Biochemist: We have a nanobody against a Nudix hydrolase domain-containing protein from Tatumella.

The target sequence is: MNIEQFRQRFLLQLPQAKPVGKASDRQAAVLLPVIDRPEPTLLLTLRSAHLRNHPGQVAFPGGKQDFSDRSLKETALRETHEELGLTGDKIEVIGQLPTVSSQTGFRVTPFVAILPADLPVRVEAAEVAMVFEVPLLPLLDSRHFSPLIVTRNGKSRQVWVSDYPHQFIWGMTAGIIRDLGKQLLGI

The starting nanobody is: EVQLVESGGGLVQAGDSLRLSCTASGRISSTYTIAWFRQAPGKEREFVSVIIRGLGRTDYADSVRGRFSISADSAKNTVYLQMNSLKPEDTAVYYCAVVHFIGYYGYKNPETYNHWGQGTQVTVSS

How does it sit on the target?

Structural biologist: All structures and binding effects here are computed, not measured. Numbering runs sequentially along each chain, without an antibody scheme.

The nanobody's CDR3 lies along a target strand, with I102 pairing backbone to backbone with target E133, and Y104 and Y105 with target V131. Binder Y104 also packs against target L43, V121, V131 and E133 and hydrogen bonds to R37 and E133, while binder F101 covers target M130, F132 and V134. Around this core, binder G54 makes a backbone hydrogen bond to target R37, T31 and H100 meet target P135, and N114 rests on target H166.

Biochemist: What happens with Y105F and N114I in the nanobody?

Structural biologist: Predicted affinity decreases sharply. Y105, which lies against target V123, A129 and V131, loses its hydroxyl, and the polar neighbour of target H166 becomes hydrophobic. The variant has no reliable pose, so contacts cannot show which matters.

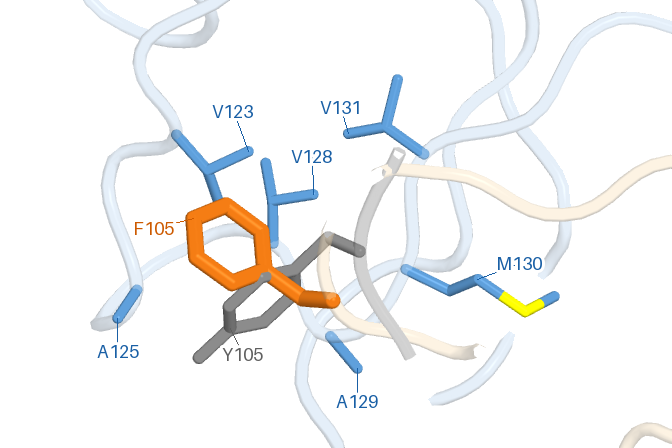
Y105F overlaid on the earlier pose near target V123, A129 and V131, with the old side chain gray, the new one orange and target residues blue. Each close-up shows one of several predicted models, with close polar atoms joined by dashes; the discussion ignores those that don't recur across predictions.

Biochemist: And L55W with N114G?

Structural biologist: That is a much poorer predicted binder than the start. L55 only grazes target R37 and E133, and tryptophan adds bulk there, while glycine removes the side chain that meets target H166. Either could explain why no convincing complex emerges.

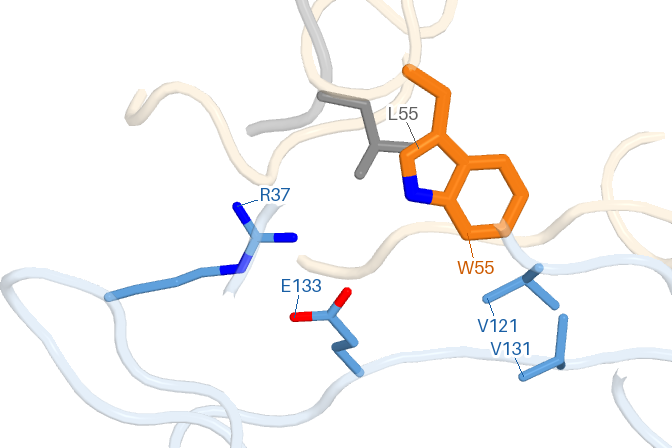
L55W near target R37 and E133.

Biochemist: What about L55N with I102V?

Structural biologist: The pair is predicted to impair binding severely, and the placement becomes uncertain. I102 packs against target R37 and E133, so valine, one carbon smaller, may fill that space less well, though L55N could contribute.

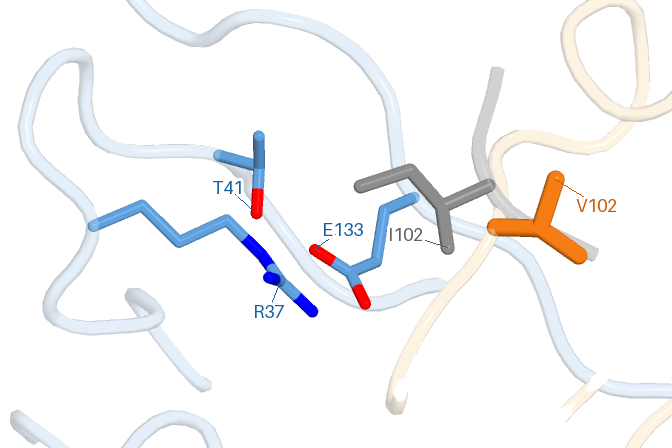
I102V beside target R37, T41 and E133.

Biochemist: How do G54Q and Y104A fare?

Structural biologist: Predicted affinity falls steeply, with no dependable pose. Alanine removes the ring that reaches target L43 and V121, along with its hydroxyl. Glutamine might also constrain the backbone that bonds to target R37.

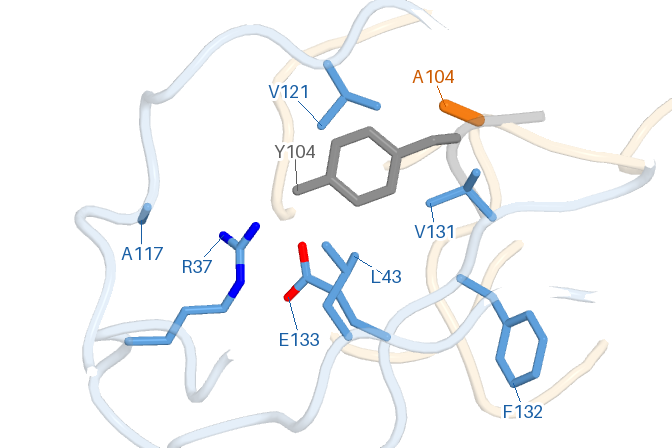
Y104A overlaid on the earlier pose among target R37, L43, V121 and E133.

Biochemist: Suppose T31S, F101V and Y104L come together?

Structural biologist: They are predicted to impair binding, so the start remains the current lead. Side chains shrink against target P135, F132 and L43, respectively. Lost packing is plausible, but the complex is too uncertain to confirm it.

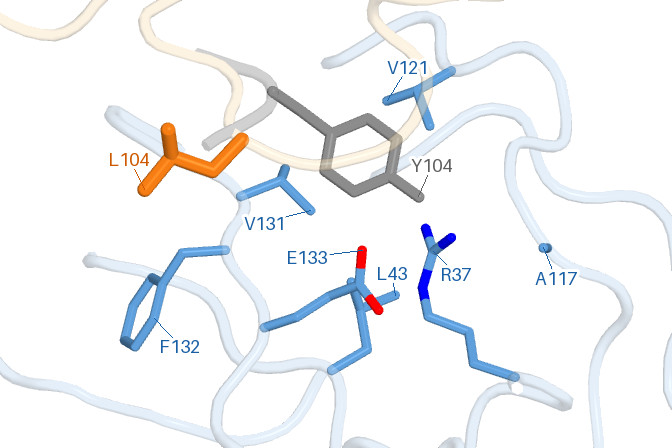
Y104L among target L43, V121, V131 and E133.

Biochemist: What do L55V and I102Q do?

Structural biologist: They give a far poorer predicted binder that cannot be placed reliably. Glutamine puts a polar amide where isoleucine packs against target R37 and E133. Those residues are charged, but their carbon stems may prefer a hydrophobic neighbour.

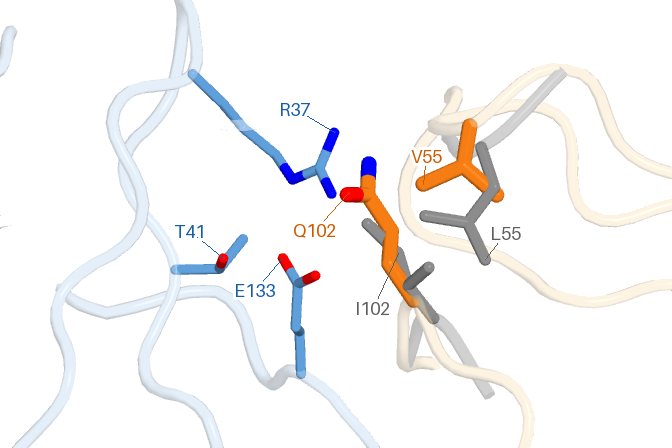
I102Q and L55V overlaid on the earlier pose near target R37 and E133.

Biochemist: And F101V, G103L and N114D?

Structural biologist: Predicted affinity increases greatly, and this becomes the current lead. V101 keeps target F132 and V134 while trading M130 for P165. L103 packs against target F132, which glycine only brushed. D114 adds a hydrogen bond to target H166, whose ring can donate to a carboxylate. Each could help, but none is isolated.

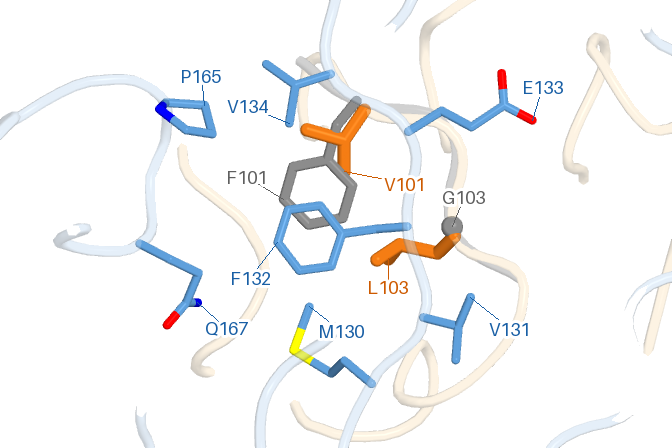
F101V and G103L with target M130, F132, V134 and P165.

Biochemist: From there, what about H100R, V101I and Y104T?

Structural biologist: This variant is a poorer predicted binder. R100 gives up target P135, and I101 loses target V134. T104 keeps the backbone pairing with target V131 but loses L43 and E133, probably because it is too short. Binder I102 also leaves target R37, and L103 shifts from target F132 to M130.

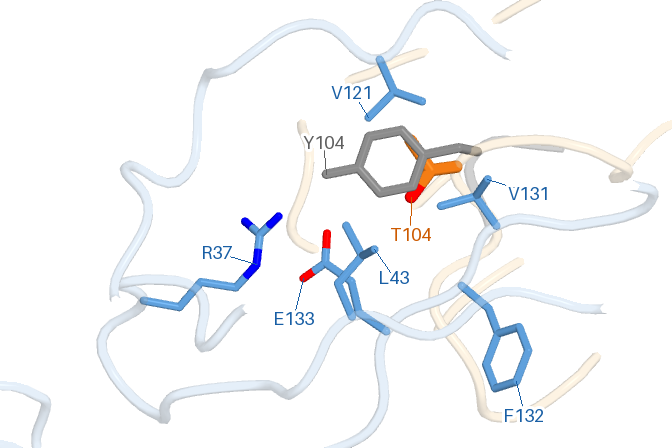
Y104T with target L43, V121, V131 and E133.

Biochemist: How about Y105L with D114K?

Structural biologist: Together they are predicted to improve binding, and both carry forward. L105 keeps target A129 and the backbone bond to V131, exchanging V123 for M130, a reasonable partner for an aliphatic side chain. K114 still touches target H166 but loses the hydrogen bond, so that bond seems dispensable.

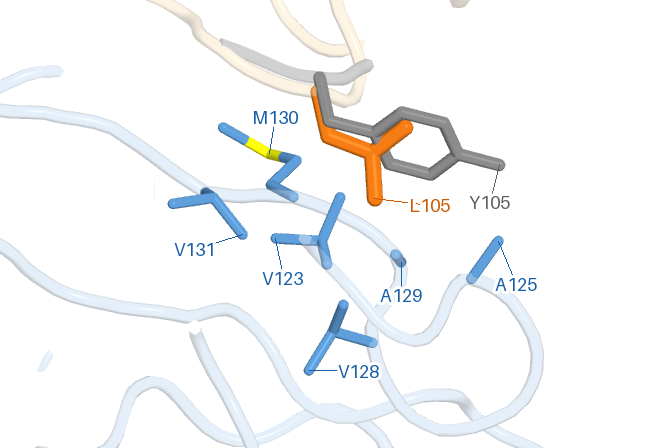
Y105L near target V123, A129, M130 and V131.

Biochemist: What comes of G54D, L105R and Y113F?

Structural biologist: Predicted affinity decreases. R105 gains hydrogen bonds to the target backbone at V123, A125 and A129, yet loses the pairing with V131, which may matter more. D54 keeps its bond to target R37 and adds packing. F113 loses a faint contact with target H166, and binder V101 no longer packs against target E133.

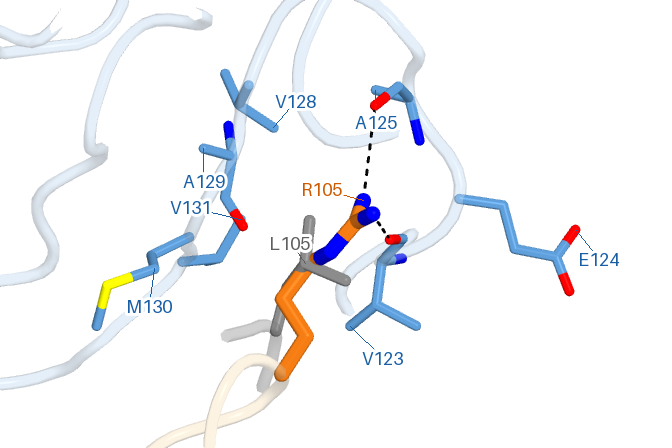
L105R with target V123, A125, A129 and V131.

Biochemist: And V101N with I102F?

Structural biologist: They are predicted to impair binding greatly, leaving no trustworthy pose. Asparagine brings a polar group to the hydrophobic patch of target F132, V134 and P165, and phenylalanine may be too bulky beside target R37 and E133.

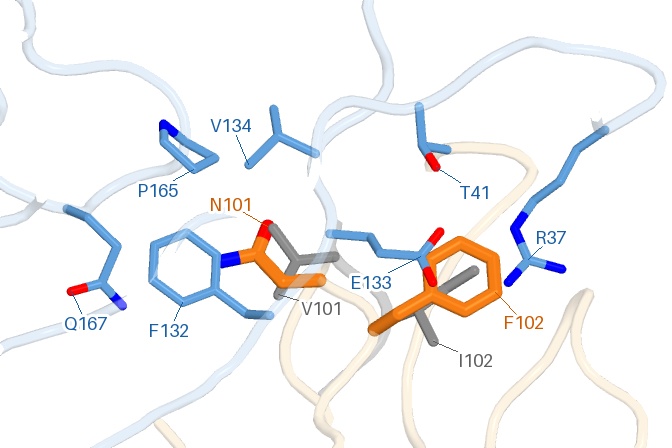
I102F and V101N near target R37, F132, E133 and V134.

Biochemist: What about L105I with K114D?

Structural biologist: This is a better predicted binder and becomes the current lead. I105 keeps target M130 and the backbone pairing, gives up target A129, and packs against V123 and V131. D114 rests on target H166, and binder T31 regains target P135. The design differs from the earlier F101V, G103L, N114D lead only at 105, so isoleucine is favored over tyrosine here, perhaps because its beta-branched shape suits a strand.

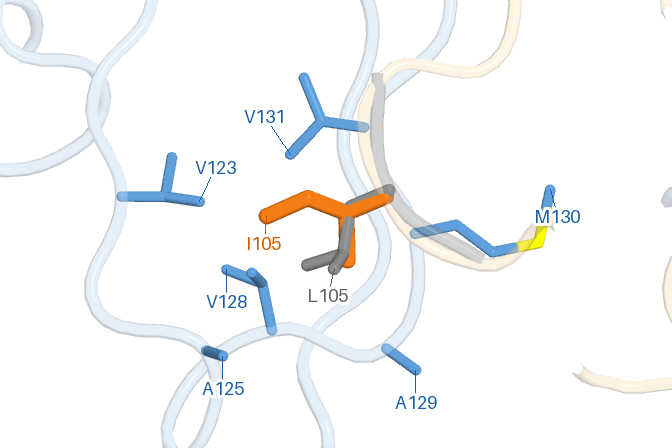
L105I with target V123, M130 and V131.

Biochemist: How does I102V with Y104L compare?

Structural biologist: Predicted affinity drops markedly. Both backbone pairings survive, but V102 loses target R37, and L104 loses target L43, V121 and the hydrogen bond to E133. Binder G54 also releases target R37, and T31 and H100 leave target P135. Backbone pairing alone appears insufficient.

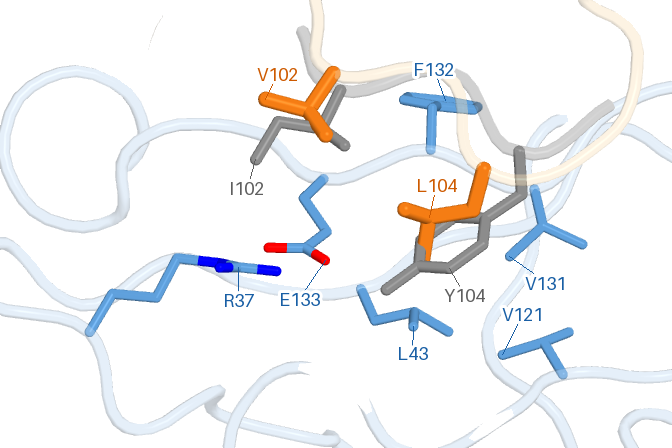
Y104L and I102V with target R37, L43, V121 and E133.

Biochemist: And the substitutions L55E, Y104R and T112N?

Structural biologist: Predicted affinity is essentially unchanged, and the current lead stays. R104 loses target L43 and V121 but forms a salt bridge with E133 and a hydrogen bond to the L119 backbone. These may offset the like charge of nearby target R37 and the contacts lost by binder G54, H100 and I105. E55 merely skims the target, and N112 meets target M130 as threonine does.

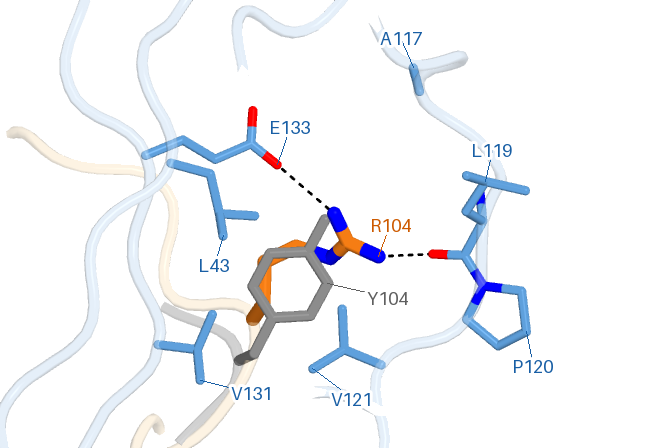
Y104R with target L119, V131 and E133.

Biochemist: What do L103V and Y113D give?

Structural biologist: A much poorer predicted binder, with no credible placement. In the current lead, L103 only brushes target M130, V131 and F132, and Y113 hardly meets target H166, so contacts don't explain the loss. The two might support the loop's shape.

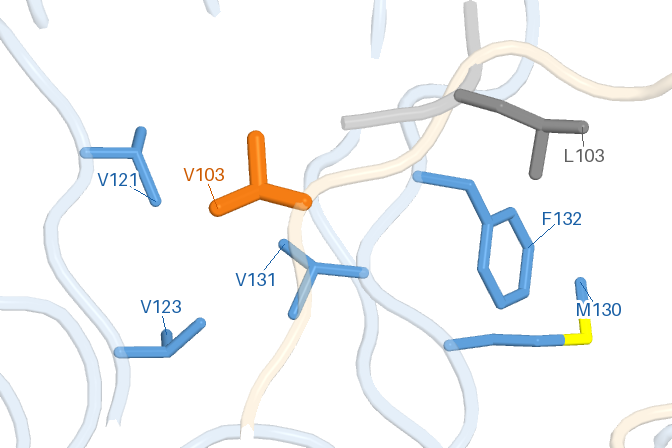
L103V overlaid on the earlier pose near target M130, V131 and F132.

Biochemist: What about I102V with I105Y?

Structural biologist: Predicted affinity decreases greatly, although both backbone bonds remain. V102 again loses target R37, while Y105 trades packing against target M130 and V131 for A129. Poorer side-chain fit at both positions may contribute.

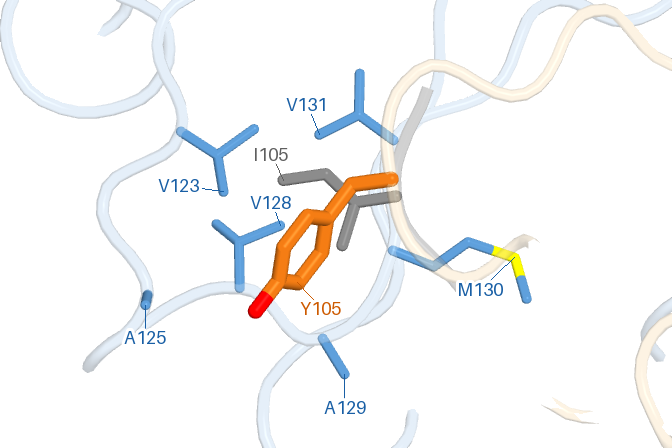
I105Y with target V123, A129, M130 and V131.

Biochemist: And G106F with Y113L?

Structural biologist: These are predicted to impair binding severely, and the pose is unresolved. G106 lightly touches target A129 and M130, and Y113 target H166, so little direct contact is at stake. Phenylalanine may crowd the loop or prevent a bend that glycine allows, but leucine could share the blame.

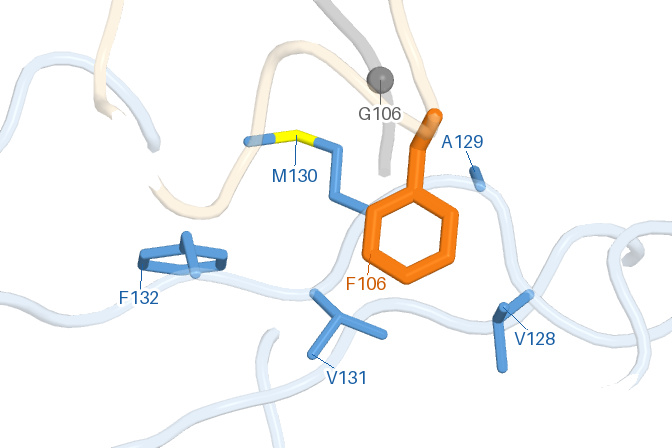
G106F overlaid on the earlier pose near target A129 and M130.

Biochemist: Which design comes out best overall?

Structural biologist: The one carrying F101V, G103L, Y105I and N114D, a far better predicted binder than the start, with a confidently modelled interface.

Its sequence is: EVQLVESGGGLVQAGDSLRLSCTASGRISSTYTIAWFRQAPGKEREFVSVIIRGLGRTDYADSVRGRFSISADSAKNTVYLQMNSLKPEDTAVYYCAVVHVILYIGYKNPETYDHWGQGTQVTVSS

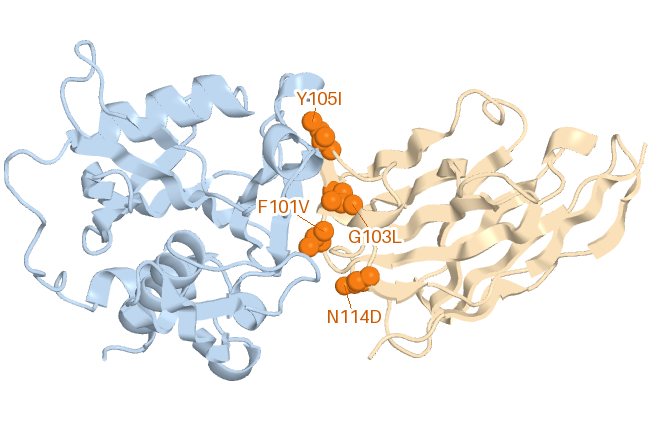
The whole final complex, with the target pale blue, the binder pale orange and side chains that differ from the start as orange spheres.

Biochemist: So what does this target want from a binder?

Structural biologist: The predictions favor a CDR3 that pairs its backbone with target V131 and E133 and packs closely around them. That means a compact hydrophobe at 101 for target F132, V134 and P165, isoleucine at 102 for target R37 and E133, and isoleucine at 105 for target V123, M130 and V131. Position 104 favors a long side chain that can bond to target E133, either tyrosine or, in one combination, arginine. Beside target H166, binder 114 accepts aspartate or lysine.

Variants with alanine, threonine or leucine at 104, any tried replacement for I102, or lost pairing at 105 all fare worse. So do those disturbing binder L103, G106 or Y113, despite their light contacts. These substitutions all come in combination, so each is a caution whose individual cost remains uncertain.